The target is large ribosomal subunit protein uL18 from Acholeplasma laidlawii.

Target sequence: MINKKSSNETRQKRHLRIRKHVIGTPDRPRLNVFRSNTAIYVQIINDETHNTLTSANTKELKVGANIEGAAALGKAVAEQALKLGITKVVFDRGGYLYHGRIKALADAARAAGLEF

Starting antibody Fv, with heavy chain (HC) and light chain (LC) each numbered sequentially: VH: EVQLQQSGPELEKPGASVKISCKASGYTFTKFLVNWVKQSNGKSLEWIGNILPRTGLISYNQKFKGRATLTVDKSSSTAYMQLKSLTSEDSAVYYCARTRPGNLSMAYWGQGTTLTVSS VL: DIQMTQSPASLSASVGETVTITCRASKNINKELAWYQQKQGKSPQLLVYNADKLAEGVPSRFSGSGSGTQFSLKINSLQPEDFGSYYCQHVNIDTSTFGGGTKLEIK

Structure prediction before any mutation:
């Protein structure tokens, strides 16, 4: 019996398609989003060196993995990026749909001054 | 060329306040953190805090929170550190320092400002 | 809060010798560590960032190593201009802590 693909496997397949076209550079690194069952994670990555420049997650911020927590996360990672002199990014929604928590994260990051 | 030019030596009495300036040139002032560092007895280094001129975001060392105030004037590309309620333990050299691009280490330093607090 | 324990506090050496200065973090700090040199009467200067990357213009006789809680700065073939004080620093987005310093003196 062939098992149905998990929602995470389907997301990973979408993410591979996105990665073909979303590439971080030193001047415009990639803002990547990942969700677990209990947390949301973000990283800012220089794809040329495979270096994570900064990261944040909802557990460290002591906020929920909900819309409010996603907004707090977006603000936090944007402020961290700006402190590193990073003002422009390429947004990688991680194979997730652009609404709900992902949209809240992106909107808050833009409101905090990150350009994408 | 990146330069950070600090204001001159200060002599103050206990209980007074002081405001030290750090004028930046040779780069886009609003883009990079300005850090403030205290050096006591020519030896011990303590981070006071930093400020990002673009947004006004500030982080303080808890030891200095409430006594130190970091500000910027974007039009003059100048950062300021104000320290109030001075004691003799505040006698030190104070540095401003700018971060390395893409990193939080302090690649560019001002020349230092000597503060003497005596009765 | 993270404490940085730097050793030795002072070190005497001759020109041409190789010396190593160590820095220990009270908690895992990955590679969030920098090294600074301060010559007498001057401002500190960045030597190493991210534990093992040389800052621009720093001679290759300097090298940093380590990760986690144990870090070293090695100076090969000491030159007269290398005498002075050295500091490690833990730095991240929210906080910064310096080590106590190492004074490197001519023997």
């Amino acid at each position: 019996m062939i098992n149905k693909k998990s929602s995470n496997e389907t997301r990973q397949k979408r993410h591979l398609r996105i990665r073909k076209h979303v590439i971080g550079t030193p001047d415009r690194p990639r803002l990547n989003v990942f969700r677990s069952n209990t947390a949301i994670y973000v990283q800012i990555i220089n794809d040329e060196t495979h270096n994570t420049l900064t990261s944040a997650n909802t557990k460290e911020l002591k906020v929920g993995a909900n819309i409010e927590g996603a907004a707090a996360l977006g603000k936090a990672v944007a402020e961290q990026a700006l402190k590193l002199g990073i003002t422009k990014v390429v947004f990688d929604r991680g194979g997730y749909l652009y609404h709900g928590r992902i949209k809240a994260l992106a909107d808050a990051a833009r409101a905090a001054g990150l350009e994408f | 060329e990146v330069q950070l030019q600090q204001s001159g030596p200060e002599l103050e009495k206990p209980g007074a306040s002081v405001k030290i300036s750090c004028k930046a040139s040779g780069y886009t002032f609003t883009k990079f953190l300005v850090n403030w560092v205290k050096q006591s007895n020519g030896k011990s280094l303590e981070w006071i805090g930093n400020i990002l001129p673009r947004t006004g975001l500030i982080s303080y060392n808890q030891k200095f929170k409430g006594r130190a105030t970091l500000t910027v004037d974007k039009s003059s590309s100048t950062a300021y550190m104000q320290l109030k309620s001075l004691t003799s333990e505040d006698s030190a050299v104070y540095y401003c320092a700018r971060t390395r691009p893409g990193n939080l280490s302090m690649a560019y330093w001002g020349q230092g400002t000597t503060l003497t607090v005596s009765s | 809060d993270i404490q940085m324990t730097q050793s030795p506090a002072s070190l005497s050496a001759s020109v041409g010798e190789t010396v190593t200065i160590t820095c220990r973090a009270s908690k895992n700090i990955n590679k969030e560590l920098a090294w600074y040199q301060q010559k007498q009467g001057k401002s500190p200067q960045l030597l190493v960032y991210n534990a093992d990357k040389l800052a621009e213009g720093v001679p290759s006789r300097f090298s940093g190593s380590g990760s986690g809680t144990q870090f070293s700065l090695k100076i090969n073939s000491l030159q007269p201009e290398d005498f002075g004080s050295y500091y490690c620093q833990h730095v991240n987005i929210d906080t910064s802590t310096f080590g106590g310093g190492t004074k490197l003196e001519i023997k």

All structures and binding effects described here are computed predictions, and none has been measured.

## Variant 1

True or false: compared with the starting sequence, HC K31N with HC L57Y changes binding to the target very little.

Prediction: False; binding deteriorates sharply. In the start, HC K31 in CDR-H1 rests against target loop residue G85, and HC L57 in CDR-H2 lies against target E79 and K83. The variant cannot be placed reliably on the target. Asparagine may be too short or tyrosine too bulky, but the effects cannot be separated. The start remains the parent sequence.

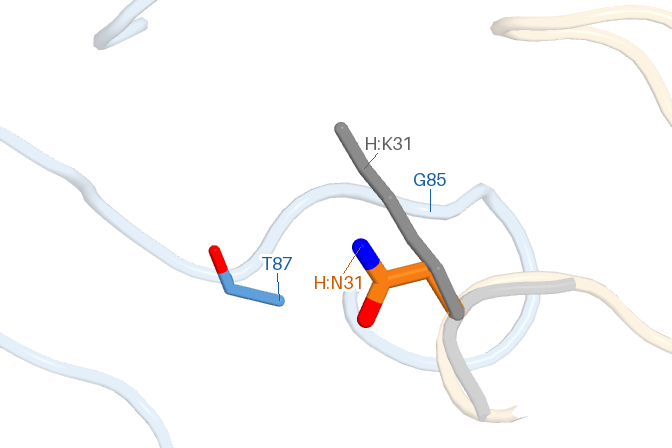
HC K31N, laid onto the parent's pose near target G85 and T87, with the old side chain gray, the new one orange and target residues blue. Only one of the repeated predictions is pictured each time, with dashes for its possible hydrogen bonds; only those that persist from model to model count as bonds in the text.

## Variant 2

In what direction, if any, would HC R54L with HC N103Y move binding?

Prediction: No direction; it stays about level. HC R54 in CDR-H2 leans on target T87 and forms a salt bridge with target E115, whereas leucine only grazes target L82 and T87. In CDR-H3, HC 103 brushes target L84 as either asparagine or tyrosine. The salt bridge appears dispensable, perhaps because water competes for exposed charges. Neither mutation is kept.

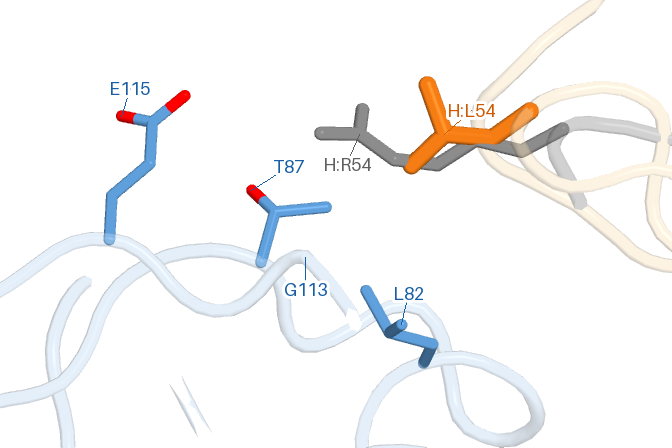
HC R54L with target L82, T87, G113 and E115.

## Variant 3

What's the binding outcome of HC L33P with HC L104I?

Prediction: No meaningful shift. Proline at HC 33 in CDR-H1 preserves leucine's contact with target K83. In CDR-H3, HC L104 sits against target L84, while isoleucine only skims target K83 and L84. HC F32 also gains a contact with target G85. Compact nonpolar replacements seem tolerable here, but the parent sequence stands.

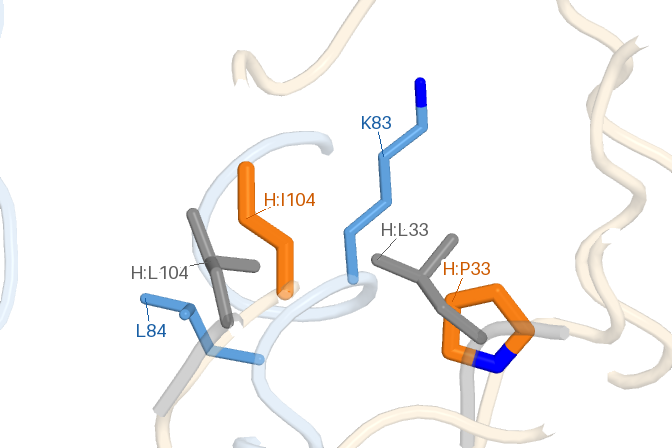
HC L104I and HC L33P with target K83 and L84.

## Variant 4

True or false: compared with the parent sequence, HC K31F with HC L104V changes binding very little.

Prediction: False; binding deteriorates greatly, and both mutations are dropped. The parent residues contact target G85 and L84 respectively, but the variant has no dependable bound arrangement. Valine resembles the isoleucine tolerated at HC 104, so suspicion falls on replacing the flexible, charged HC K31 with a rigid ring. That lysine also changes in variant 1, though neither variant isolates it.

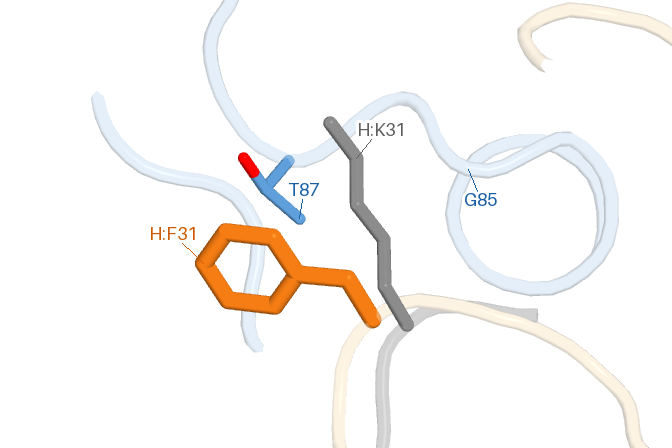
HC K31F with target G85 and T87.

## Variant 5

In what direction, if any, would HC S59G with HC L104G move binding?

Prediction: No direction; it essentially stays put. The glycines give up the light touch of HC S59, in CDR-H2, on target K83 and the hydrophobic contact of HC L104 with target L84. However, LC I93 in CDR-L3 now reaches target L84 and may compensate. The HC 104 side chain looks nonessential. Neither mutation is retained.

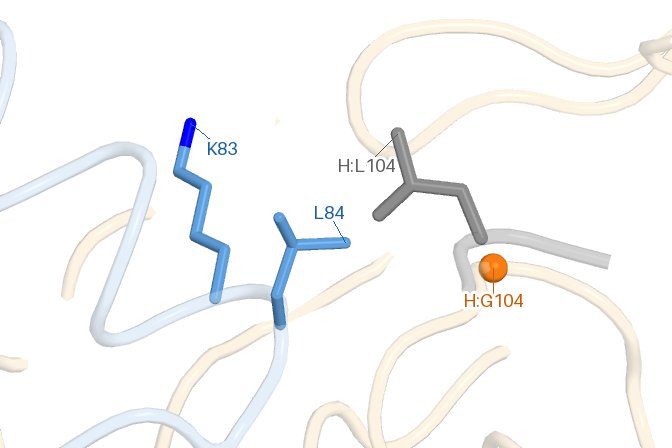
HC L104G with target K83 and L84.

## Variant 6

What's the binding outcome of LC D94E?

Prediction: An improvement. This CDR-L3 mutation keeps the negative charge and adds a methylene group, yet neither residue makes a lasting contact with the target. HC F32 settles against target G85, but it also does so in variant 3 without benefit, so the contacts leave the gain unexplained. LC D94E enters the parent sequence.

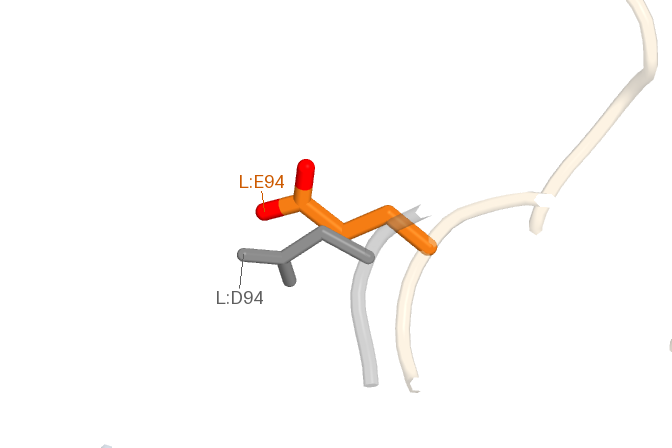
LC D94E, with no target residue close enough to be drawn.

## Variant 7

True or false: compared with the parent sequence, HC P101R changes binding very little.

Prediction: True. HC P101 in CDR-H3 only grazes target L84, whereas the long arginine reaches another target loop and hydrogen-bonds to the backbone of P26. HC K31 gains contact with target T87, while HC R54 loses its salt bridge to target E115. These gains and losses may cancel, and the parent sequence is unchanged.

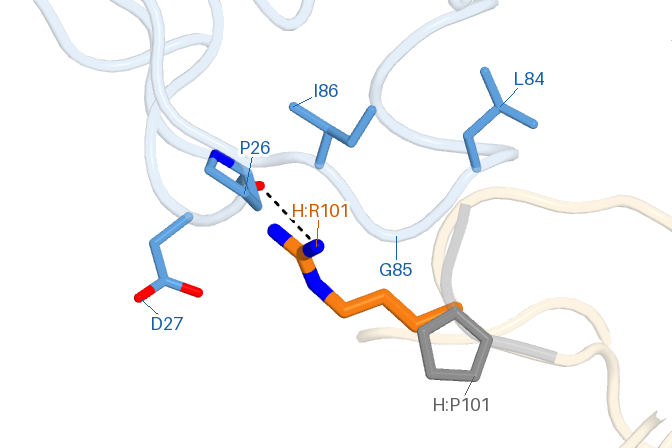
HC P101R with target P26, D27, L84, G85 and I86.

## Variant 8

In what direction, if any, would HC N103W move binding?

Prediction: No direction; it holds roughly steady. Tryptophan offers far more surface than asparagine, yet it makes the same glancing contact with target L84. As with tyrosine in variant 2, the ring apparently finds little to lie against in this setting. The mutation is set aside.

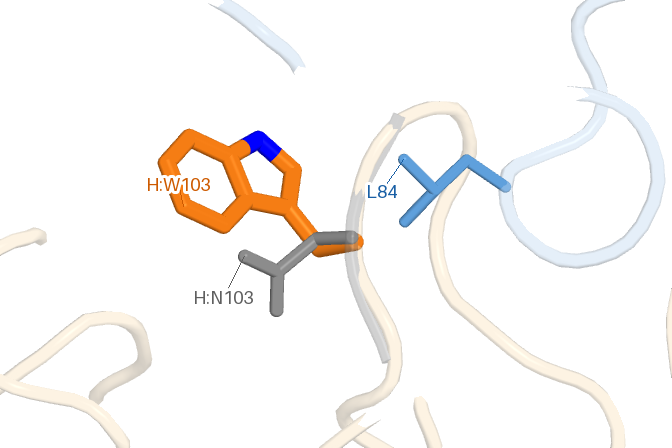
HC N103W with target L84.

## Variant 9

What's the binding outcome of HC L52V, HC L57R, HC G102S and LC I93K together?

Prediction: A large reduction, and none is kept. In the parent sequence, HC L52 in CDR-H2 contacts target L82 and K83, HC L57 contacts target E79 and K83, and LC I93 contacts target Q80 and K83. HC G102 in CDR-H3 shares a backbone-to-backbone hydrogen bond with target L84. The variant yields no trustworthy complex. Adding positive charges beside target K83 could cause repulsion, but the shortened HC 52 or the loss of glycine's flexibility could also be responsible.

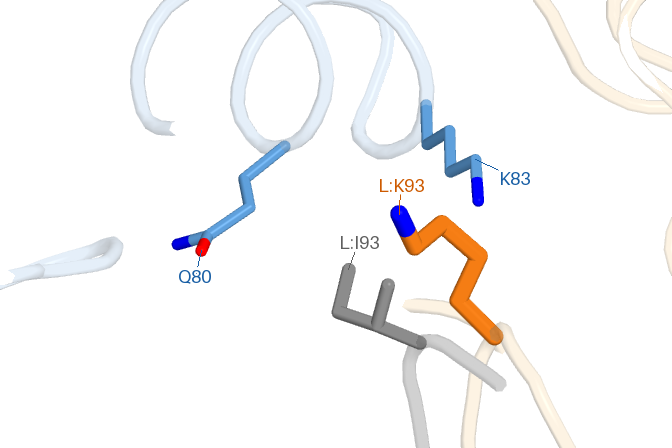
LC I93K, laid onto the parent's pose near target Q80 and K83.

## Variant 10

True or false: compared with the parent sequence, HC P101R, HC N103W, HC A107L and LC I93L together change binding very little.

Prediction: False; binding improves, and all four join the parent sequence. HC 101 and 103 previously just brushed target L84. Now HC R101 hydrogen-bonds to the backbone of target P26, D27 and G85, a role suited to arginine's multiple donors, and HC W103 lies against target strand residue N51. LC L93 preserves the contacts with target Q80 and K83, while HC 107 in CDR-H3 has no persistent target contact before or after.

Elsewhere, HC K31 gains target T87, HC R54 loses its salt bridge, and HC L57 leaves target E79. Since HC P101R and HC N103W are each neutral alone, they may cooperate or depend on the other two mutations.

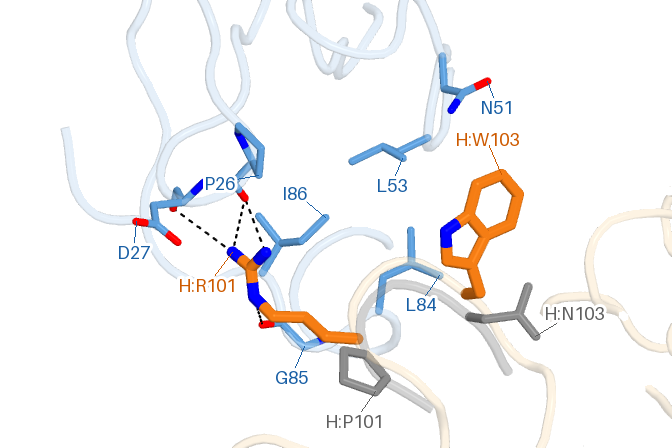
HC P101R and HC N103W with target P26, D27, N51, L53, L84, G85 and I86.

## Variant 11

In what direction, if any, would HC L57Q with LC K53N move binding?

Prediction: Upward. HC L57 now only skims target K83, whereas glutamine rests against it, offering an uncharged polar tip that may suit a lysine neighbor. In CDR-L2, LC K53 grazes target N51, and the shorter asparagine has no regular target contact. HC R101 loses its hydrogen bond to target G85. Either mutation could supply the gain, and both are carried forward.

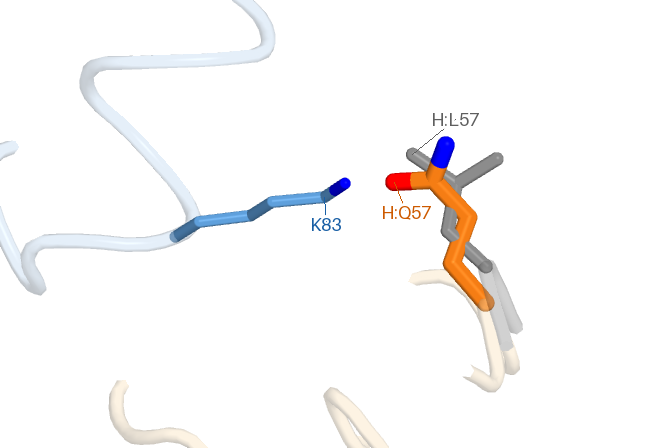
HC L57Q with target K83.

## Variant 12

What's the binding outcome of HC F32Y, HC L52Y, HC R101N and LC N50V together?

Prediction: A steep reduction, leaving the parent sequence in place. HC R101 hydrogen-bonds to the backbone of target P26 and lies against target D27, but asparagine merely brushes target P26, L84 and G85. HC Y32 keeps the contact with target G85, and LC 50 in CDR-L2 still grazes target N51. HC Y52 retains target L82 and K83 and adds a hydrogen bond to the L82 backbone.

HC Q57 also gains a hydrogen bond to target K83, while HC K31 loses target T87 and HC R54 loses target L82. Losing arginine's reach is a plausible cause, though it is not tested alone.

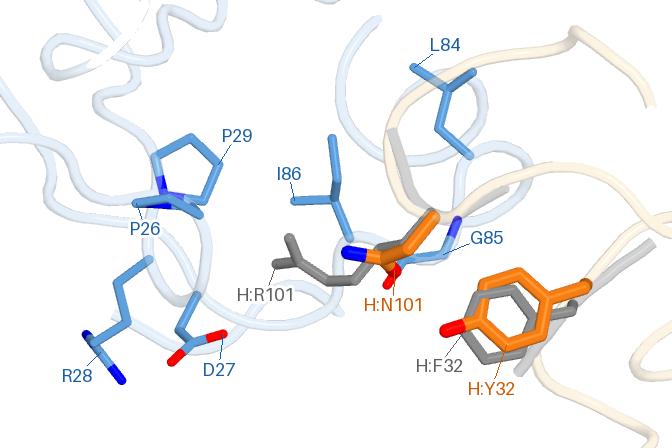
HC R101N and HC F32Y with target P26, D27, R28, P29, L84, G85 and I86.

## Variant 13

True or false: compared with the parent sequence, HC R101P with HC G102R changes binding very little.

Prediction: False; binding deteriorates severely, and both are discarded. Proline at HC 101 gives up target P26 and D27 for a faint touch on target L84. HC R102 takes over the hydrogen bond to the P26 backbone, keeps glycine's backbone bond with target L84 and adds contact with target I86. However, HC W103 loses target N51 and L53, and HC K31 loses target T87. Moving the arginine along CDR-H3 seems to preserve its hydrogen bond at the expense of surrounding packing.

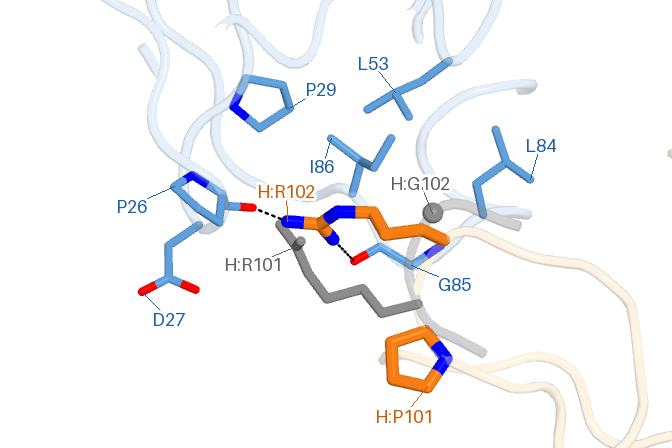
HC G102R and HC R101P with target P26, D27, P29, L53, L84, G85 and I86.

## Variant 14

In what direction, if any, would LC L93S move binding?

Prediction: Downward. Leucine lies against target helix residues Q80 and K83, while the small, polar serine only just reaches K83. HC R101 regains its hydrogen bond to the backbone of target G85, apparently without making up the loss. This single mutation suggests that nonpolar bulk at LC 93 matters, and leucine stays.

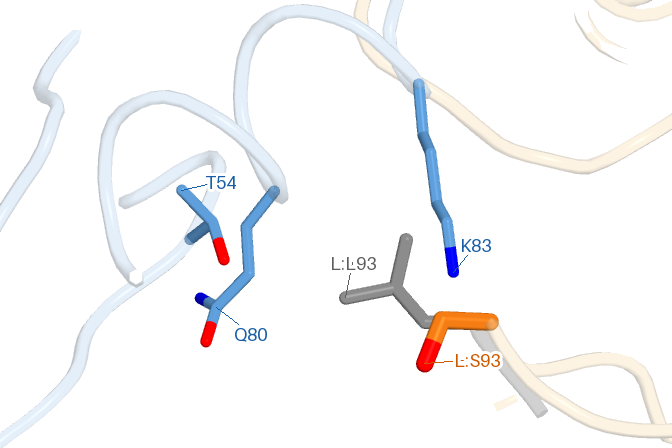
LC L93S with target T54, Q80 and K83.

## Variant 15

What's the binding outcome of HC L33Y?

Prediction: A major reduction. HC L33 nestles against target K83, and with tyrosine no convincing bound structure emerges. Proline is tolerated here in variant 3, so the site probably accepts compact nonpolar residues but lacks room for a large ring with a hydroxyl. The mutation is rejected.

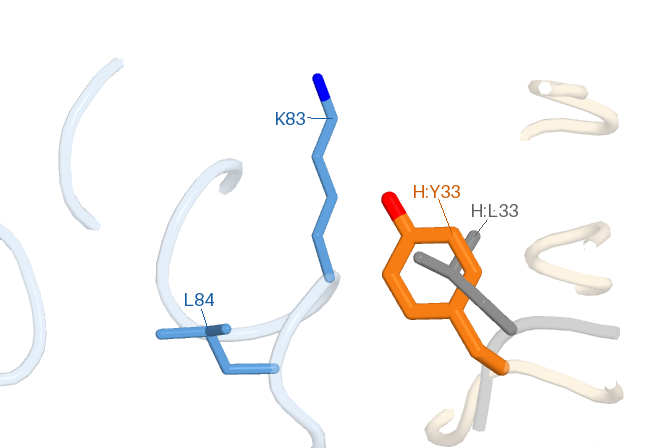
HC L33Y with target K83 and L84.

## What the predictions favor

The best design is variant 11, carrying HC L57Q, P101R, N103W and A107L with LC K53N, I93L and D94E. It is predicted to bind far better than the start, with moderate confidence in the modelled interface.

Final sequence: VH: EVQLQQSGPELEKPGASVKISCKASGYTFTKFLVNWVKQSNGKSLEWIGNILPRTGQISYNQKFKGRATLTVDKSSSTAYMQLKSLTSEDSAVYYCARTRRGWLSMLYWGQGTTLTVSS VL: DIQMTQSPASLSASVGETVTITCRASKNINKELAWYQQKQGKSPQLLVYNADNLAEGVPSRFSGSGSGTQFSLKINSLQPEDFGSYYCQHVNLETSTFGGGTKLEIK

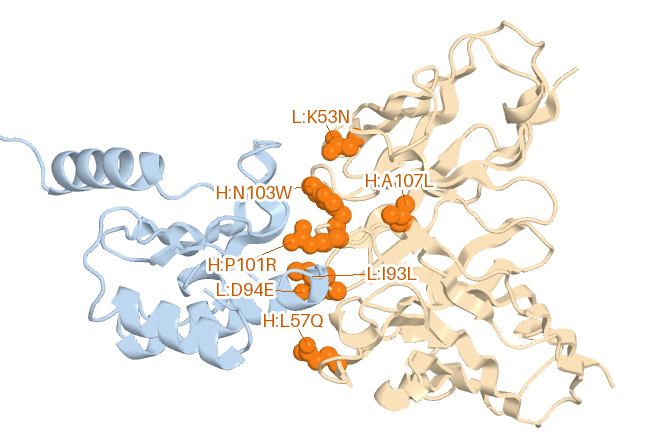
The whole final complex, with the target pale blue, the binder pale orange and side chains that differ from the start as orange spheres.

The predictions favor a binder that surrounds target K83 and the helix end and loop around it. HC L33, HC L52 and LC L93 supply aliphatic side chains, suited to the lysine's hydrocarbon stem, while HC 57 accommodates a neutral glutamine. HC K31 and F32 cover target G85, and the lysine seems worth keeping.

In CDR-H3, the favored combination is a long hydrogen-bond donor at HC 101 reaching target P26 and D27, glycine at HC 102 bonding to the backbone of target L84, and a broad aromatic at HC 103 against target N51 and L53. Glutamate is preferred to aspartate at LC 94, for unclear reasons. The HC 104 side chain and the HC R54 salt bridge appear less important.

The clearest things to avoid are tyrosine at HC 33 and serine at LC 93. Combined mutations also argue, less directly, against replacing HC K31, adding positive charge beside target K83, and shortening or moving the arginine at HC 101 once it works alongside HC W103.